# Substitutions in a nanobody designed against a NifU C-terminal domain protein

The target is a bacterial NIF system FeS cluster assembly NifU C-terminal domain-containing protein.

Target sequence: MKDRVEAAIKKIRPALVADGGDIELVSIEEGVVKVRLKGACSCCPHAAMTLKSGVERVLRNEIPEIKSVESVA

Starting nanobody, numbered sequentially along the chain: EVQLVESGGGLVQPGGSLRLSCTTSTSLSDINIVGWYRQAPGKQRELVASISNSGRTDYADSMKGRFTISRDNARNTVFLEMNNLTTEDTAVYYCNARFFLTASAAVDYWGQGTQVTVSS

Computed backbone of the complex, before any changes:
Amino acid sequence: MKDRVEAAIKKIRPALVADGGDIELVSIEEGVVKVRLKGACSCCPHAAMTLKSGVERVLRNEIPEIKSVESVA
Amino acid sequence: EVQLVESGGGLVQPGGSLRLSCTTSTSLSDINIVGWYRQAPGKQRELVASISNSGRTDYADSMKGRFTISRDNARNTVFLEMNNLTTEDTAVYYCNARFFLTASAAVDYWGQGTQVTVSS
């Protein structure tokens, strides 16, 4: 799962970097993918929750086995 | 993995019709926008038509009245019906799936394209 998640994040990262942010894989535990959202995309609670939901949808469509995506500090 | 497969291209005479299909590996309801684009030799890729997950459609001005985009959620397929074709419609037609991350950031997936050639 980790290799597939890393590959999917590589597809997402360019769009985030262009928008002033970044994403880093932290861990994968029992189908829960933990990521760190960096830069401009991490500084506003409403924007962070919207981004987390969008990232989750893309990752789950790439890797249906993912249960959820969580943002960590 | 999100994959798009186009089909239905080919050779057609001017005035003829074709129906393009784009089958997705994922549910159409999860994709924010599915679009058909085309690229003629030496030209930039341009939007032809798009359809949102809510069913809203958008057409390039030059395609209005000749092309119709539609979706079949049960088959995970988006169609482009092209009528009254001219040689100017000759291009590779690409299917695009767009997932929104934010209001200003999106991830795009592209199919391999299908050739449409309009020639007498």

All structures and binding changes described here are computed predictions, and none is confirmed by measurement.

## Design 1: phenylalanine 99 to proline

Changing phenylalanine 99 to proline in the nanobody's CDR3 is predicted to be very harmful. The Phe99 ring rests against the target's helical residues Arg57, Val58 and Asn61, and with proline no reliable complex is modelled. Proline offers less surface and restricts the backbone, so lost packing and a distorted loop are both plausible causes. The starting design remains the running best.

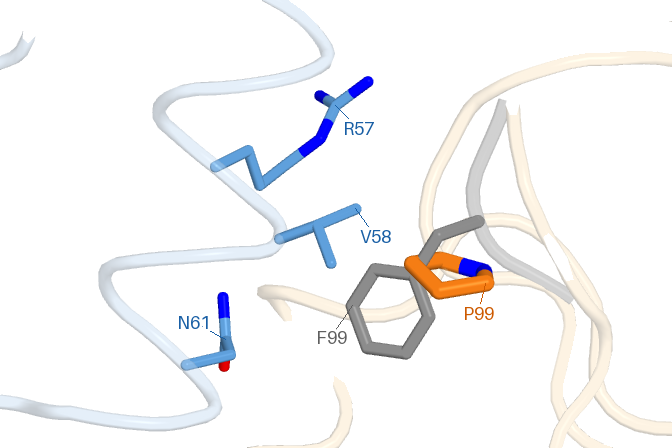
Phenylalanine 99 to proline, laid onto the earlier pose, with the old side chain gray, the new one orange and the target's Arg57, Val58 and Asn61 blue. These views use one predicted model apiece and draw its polar contacts as dashes; the text follows the consensus of the predictions, so the two can differ.

## Design 2: serine 29 to leucine

With serine 29 to leucine in CDR1, predicted binding is essentially unchanged. Neither side chain makes lasting contact with the target, so the added hydrophobic surface apparently finds no partner. The substitution is not kept.

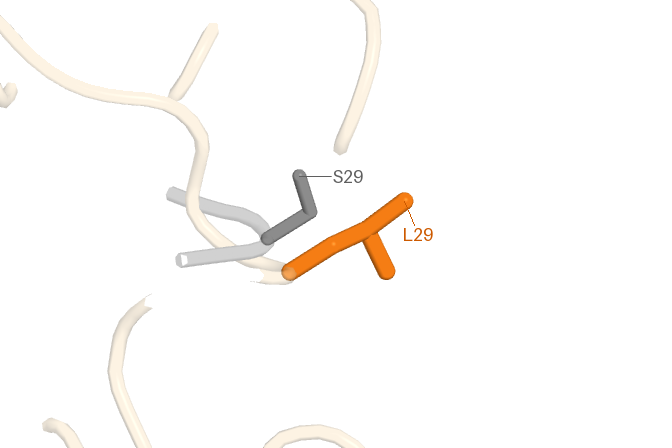
Serine 29 to leucine, with no target residue near enough to draw.

## Design 3: phenylalanine 100 to isoleucine

Phenylalanine 100 to isoleucine in CDR3 is predicted to be harmless, though it brings no gain. Phe100 only grazes the target's Gly54 and Arg57, and isoleucine does the same. The aromatic ring therefore seems dispensable here. The running best stays as it is.

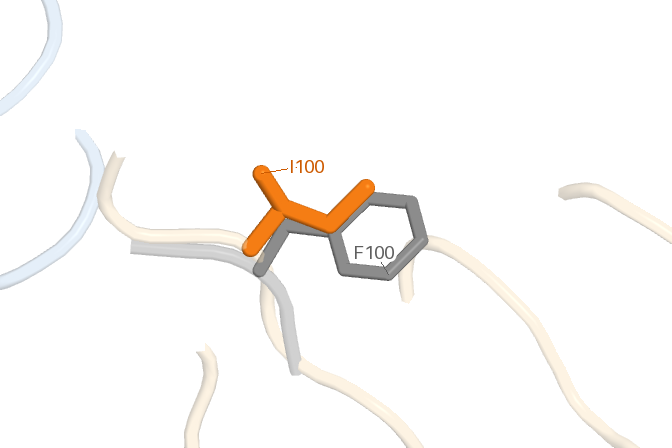
Phenylalanine 100 to isoleucine, with no target residue close enough to be shown.

## Design 4: serine 104 to alanine and tyrosine 109 to lysine

This design combines serine 104 to alanine with tyrosine 109 to lysine, both in CDR3, and is predicted to bind far worse. In the running best, Ser104 hydrogen-bonds to the target's Asp19, while Tyr109 both lies against and hydrogen-bonds to the target's Glu62. The variant has no dependable placement on the target.

Alanine lacks the hydroxyl, and lysine, although opposite in charge to Glu62, lacks the flat ring. Either loss could be responsible, and both substitutions are dropped.

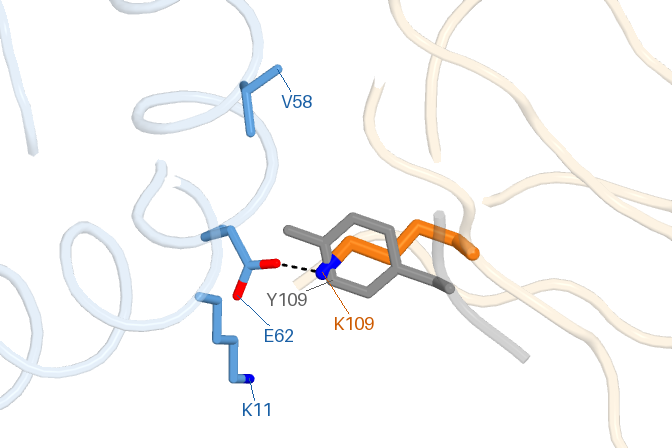
Tyrosine 109 to lysine, beside the target's Lys11, Val58 and Glu62.

## Design 5: aspartate 30 to alanine and tyrosine 109 to glutamate

When aspartate 30 to alanine in CDR1 is paired with tyrosine 109 to glutamate, the modelled interaction gets much weaker. Asp30 normally sits against the target's Asn61, and alanine shortens that side chain. Glutamate at 109 removes the ring and would bring a negative charge toward the target's Glu62.

Repulsion is a reasonable guess, but the variant's binding geometry is uncertain and the two effects cannot be separated. Neither substitution is kept.

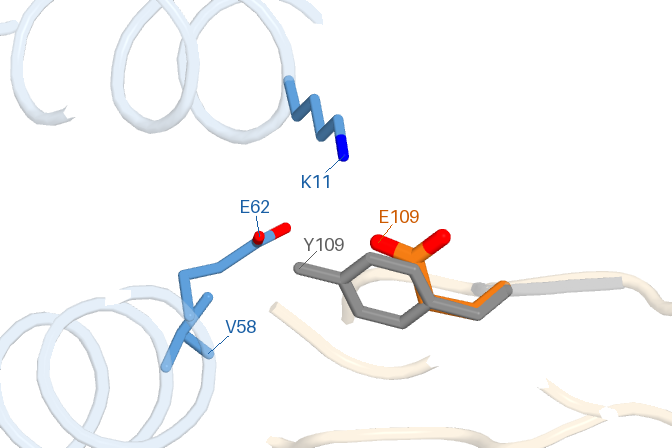
Tyrosine 109 to glutamate, laid onto the earlier pose near the target's Lys11, Val58 and Glu62.

## Design 6: phenylalanine 100 to leucine and leucine 101 to tryptophan

Together, phenylalanine 100 to leucine and leucine 101 to tryptophan are predicted to weaken binding greatly. Phe100 has only marginal contact, whereas Leu101 nestles among the target's Ile12, Leu16, Gly54 and Val55, a hydrophobic patch formed by helices. No convincing complex emerges for the variant.

Since position 100 tolerates isoleucine, suspicion falls on tryptophan being too bulky for the patch, although it is not tested alone. The pair is discarded.

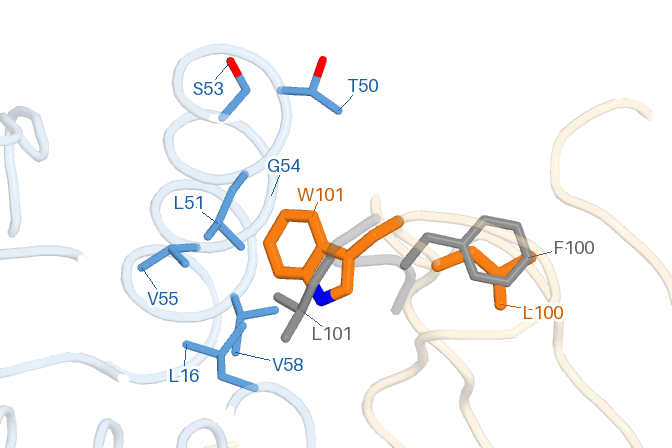
Leucine 101 to tryptophan and phenylalanine 100 to leucine, laid onto the earlier pose near target residues including Leu16, Leu51, Gly54 and Val55.

## Design 7: threonine 102 to asparagine

Threonine 102 to asparagine in CDR3 is predicted to strengthen binding. Thr102 leans on the target's Leu51, while asparagine makes only light contact with Asp19, Thr50 and Leu51. A neutral amide may suit this partly polar spot, but the contacts do not clearly explain the gain. This design becomes the running best, and Asn102 is carried forward.

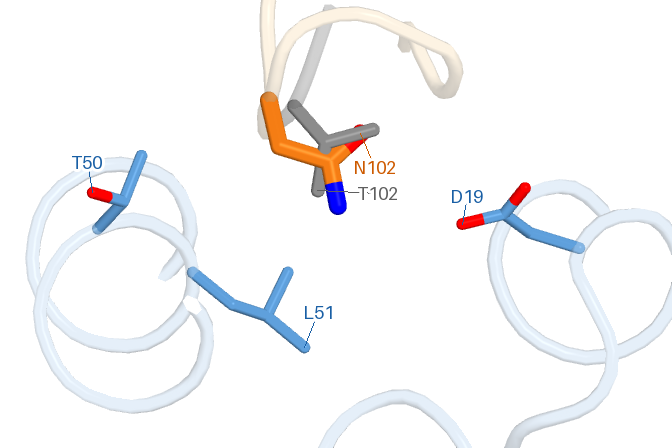
Threonine 102 to asparagine, with the target's Asp19, Thr50 and Leu51.

## Design 8: alanine 106 to serine

Predicted binding stays about the same after alanine 106 to serine in CDR3. Both residues just brush the target's Ala15, and the new hydroxyl gains no hydrogen bond to the target. Either small side chain seems acceptable at this edge, and the running best retains alanine.

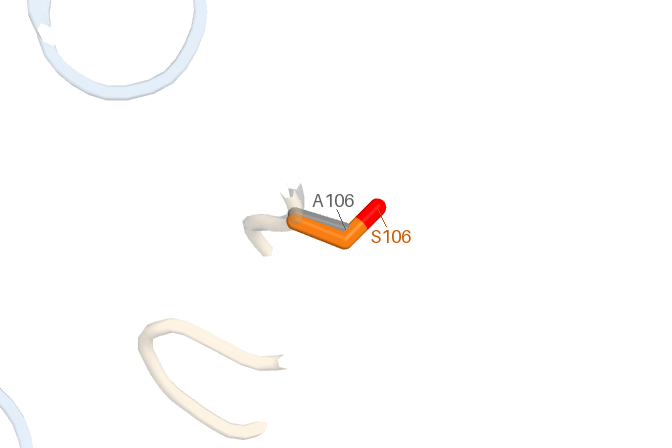
Alanine 106 to serine, with no target residue within drawing range.

## Design 9: phenylalanine 100 to isoleucine and tyrosine 109 to arginine

Combining phenylalanine 100 to isoleucine with tyrosine 109 to arginine leaves predicted binding sharply reduced. Phe100 is only in slight contact with the target's Gly54, while Tyr109 provides its hydrogen bond and ring contact at Glu62. The variant cannot be placed with confidence and is set aside.

Isoleucine alone is predicted to be harmless in the starting design, which points toward arginine. Variants with either charge at 109 fare badly, so the loss of tyrosine's neutral ring and hydroxyl is a better common explanation than repulsion.

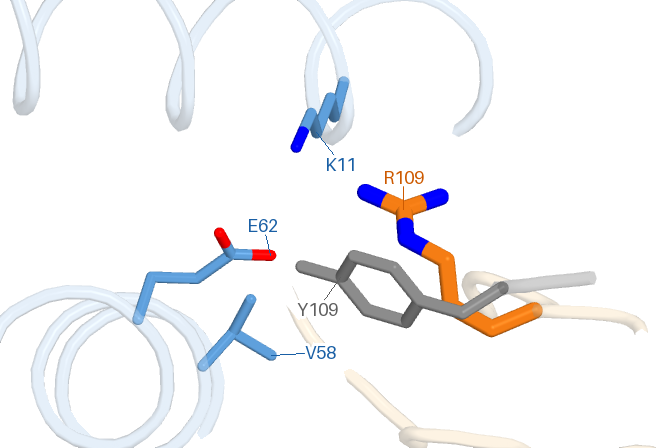
Tyrosine 109 to arginine, near the target's Lys11, Val58 and Glu62.

## Design 10: threonine 26 to tyrosine and leucine 101 to tyrosine

The pairing of threonine 26 to tyrosine in CDR1 with leucine 101 to tyrosine is predicted to be strongly harmful. In the running best, Thr26 hydrogen-bonds to the target's Asn61, and Leu101 fits against Leu16 and Val55. With both tyrosines, the model finds no trustworthy binding arrangement.

As in design 6, a large aromatic residue may crowd the patch around position 101, but tyrosine at 26 could also be at fault. Neither is retained.

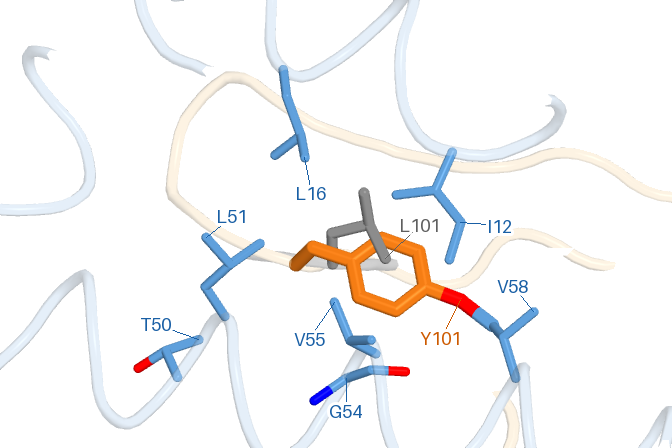
Leucine 101 to tyrosine, among target residues including Ile12, Leu16, Gly54 and Val55.

## Design 11: serine 54 to glycine

Serine 54 to glycine in the nanobody's CDR2 has no clear effect on predicted binding. The position has no persistent target contact before or after, so removing its side chain apparently costs the interface nothing. Serine stays in the running best.

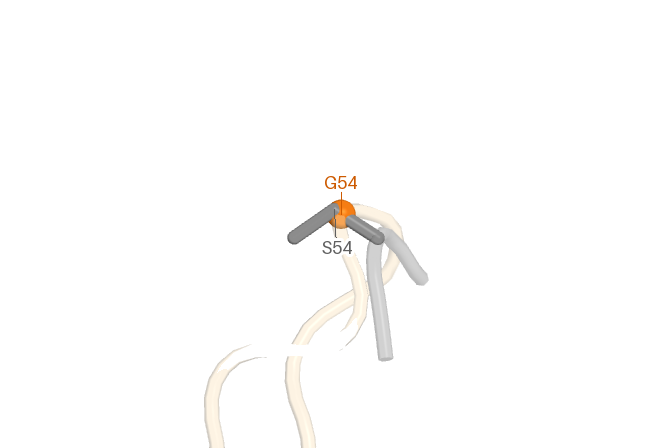
Serine 54 to glycine, with no target residue nearby to display.

## Design 12: serine 54 to glycine and aspartate 58 to asparagine

With both serine 54 to glycine and aspartate 58 to asparagine, predicted binding is about unchanged. Neither CDR2 position engages the target steadily in either form. Removing a negative charge here seems to matter little, and the substitutions are not carried forward.

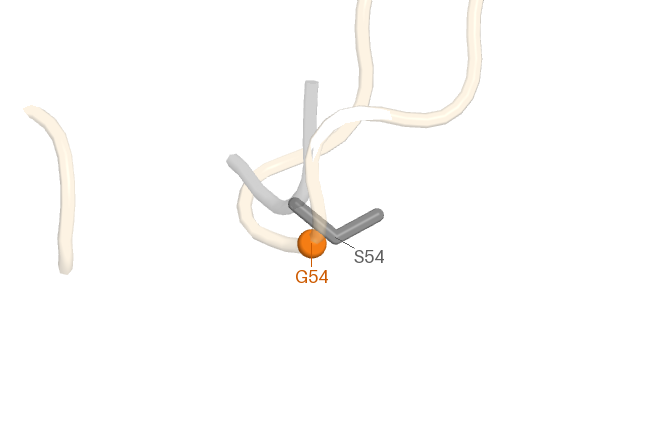
Serine 54 to glycine in the paired design, with no target residue close enough to draw.

## Design 13: asparagine 32 to tyrosine

Changing asparagine 32 to tyrosine in CDR1 is predicted to weaken binding substantially. Asn32 hydrogen-bonds to the target's Arg57 in the starting design but only skims it in the running best. Tyrosine keeps no stable contact with the target.

So light a contact hardly explains so large a loss. The ring may disturb the neighbouring loops, though that is an inference. Asn32 is retained.

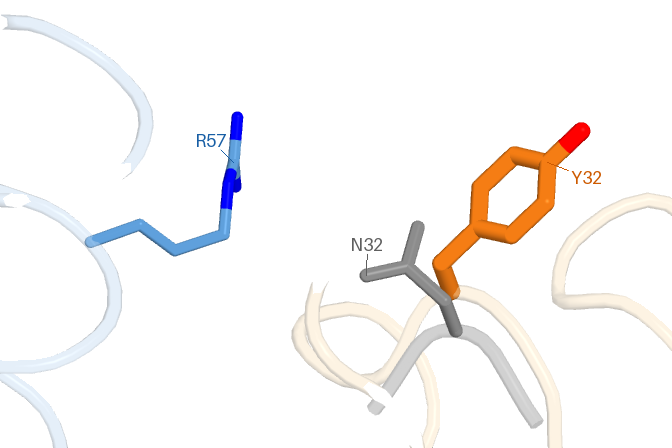
Asparagine 32 to tyrosine, shown with the target's Arg57.

## Design 14: serine 29 to glycine and asparagine 102 to glutamate

A design with serine 29 to glycine and asparagine 102 to glutamate is predicted to bind much worse. Position 29 stays out of regular contact. At 102, a neutral amide lightly touching the target's Asp19, Thr50 and Leu51 gives way to a negative charge close to Asp19. The nanobody's Ala105 also loses its contact with Asp19.

Repulsion between the carboxylates is the likeliest cause, although glycine could also loosen CDR1. Both substitutions are rejected.

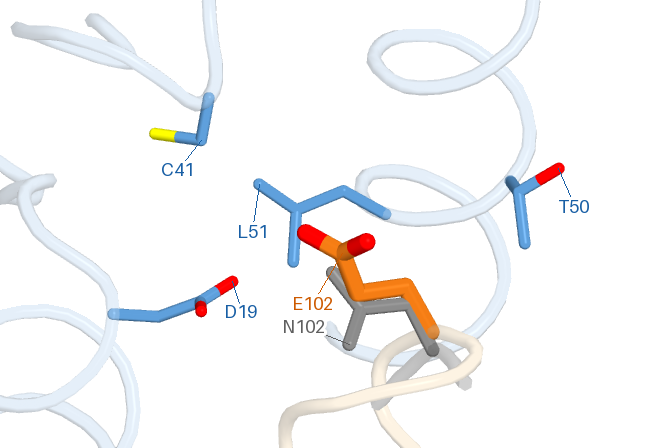
Asparagine 102 to glutamate, with the target's Asp19, Cys41, Thr50 and Leu51.

## Design 15: serine 52 to arginine and asparagine 102 to threonine

The modelled interaction gets weaker with serine 52 to arginine in CDR2 and asparagine 102 to threonine. Neither residue at 52 holds a contact with the target. The restored Thr102 hydrogen-bonds to the target's Asp19 and rests on Leu51, which looks better than asparagine's faint contacts.

The result nevertheless agrees with design 7, though arginine may contribute. An added hydrogen bond does not guarantee better predicted binding. The running best keeps Ser52 and Asn102.

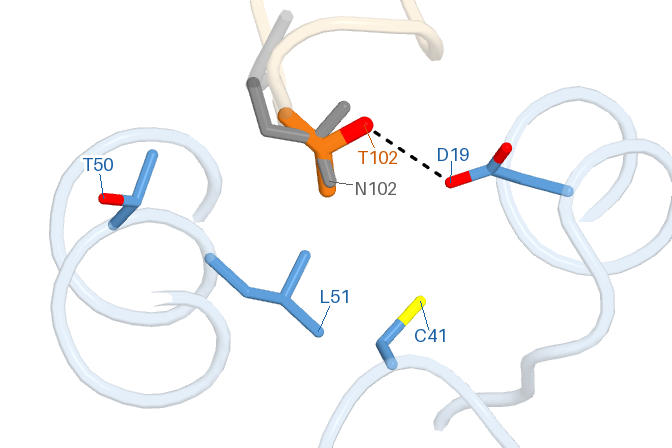
Asparagine 102 to threonine, beside the target's Asp19, Cys41, Thr50 and Leu51.

## Design 16: threonine 26 to valine and serine 29 to leucine

With threonine 26 to valine and serine 29 to leucine, both in CDR1, predicted binding is improved. Valine resembles threonine in shape but has a methyl in place of the hydroxyl, and the hydrogen bond to the target's Asn61 gives way to nonpolar contact with that residue. Position 29 still has no consistent target contact.

Leucine alone makes little difference in design 2, which hints that valine matters more, but valine is not tested separately. Both substitutions enter the new running best.

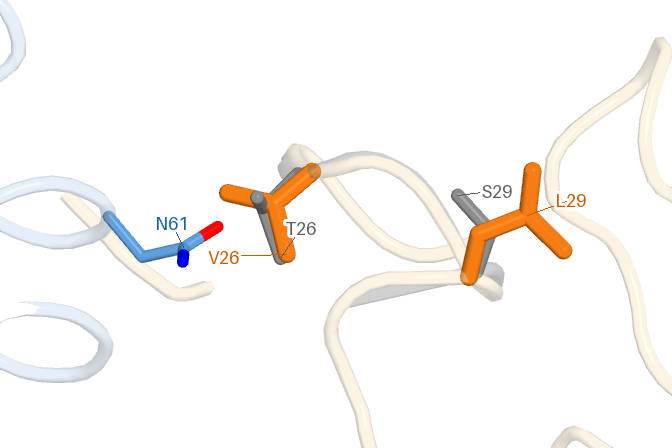
Threonine 26 to valine and serine 29 to leucine, with the target's Asn61.

## The overall best design

Design 16 is the overall best, carrying threonine 26 to valine, serine 29 to leucine and threonine 102 to asparagine. It is predicted to bind far better than the starting nanobody, with moderate confidence in the modelled interface.

Final sequence: EVQLVESGGGLVQPGGSLRLSCTTSVSLLDINIVGWYRQAPGKQRELVASISNSGRTDYADSMKGRFTISRDNARNTVFLEMNNLTTEDTAVYYCNARFFLNASAAVDYWGQGTQVTVSS

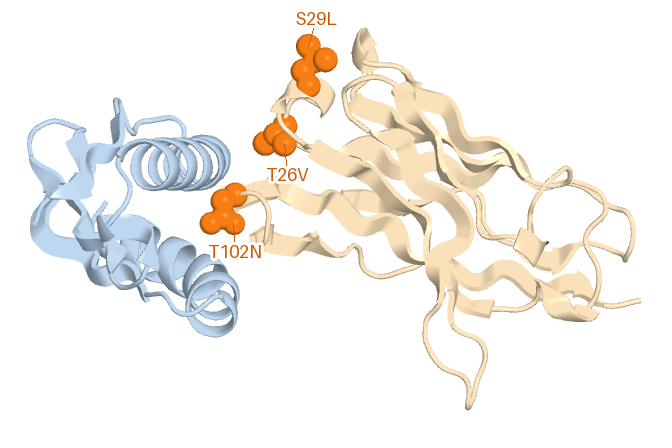
The whole final complex, with the target pale blue, the nanobody pale orange and the side chains that differ from the start as orange spheres.

## What this target wants from a binder

The predictions favor a CDR3 that covers the target's helical surface with well-fitted hydrophobic side chains. The nanobody's Leu101 meets Ile12, Leu16 and Val55, Val107 meets Ile12, and Phe99 lies across Arg57, Val58 and Asn61. Tyr109 adds a ring against Lys11 and Glu62 and a hydrogen bond to Glu62.

Around the target's Asp19, they favor small or neutral polar residues: Asn102, the hydrogen-bonding Ser104 and the compact Ala105. On the other flank, the nanobody's Asn32 hydrogen-bonds to Arg57, while Val2, Val26 and Asp30 lie against Asn61 and the Glu1 backbone bonds to that of Glu62. Binder positions 29, 54, 58, 100 and 106 appear more forgiving.

The predictions most directly disfavor proline at 99 and tyrosine at 32. On the less certain evidence of paired substitutions, they also favor avoiding large aromatics at 101, charged residues at 109 and a negative charge at 102.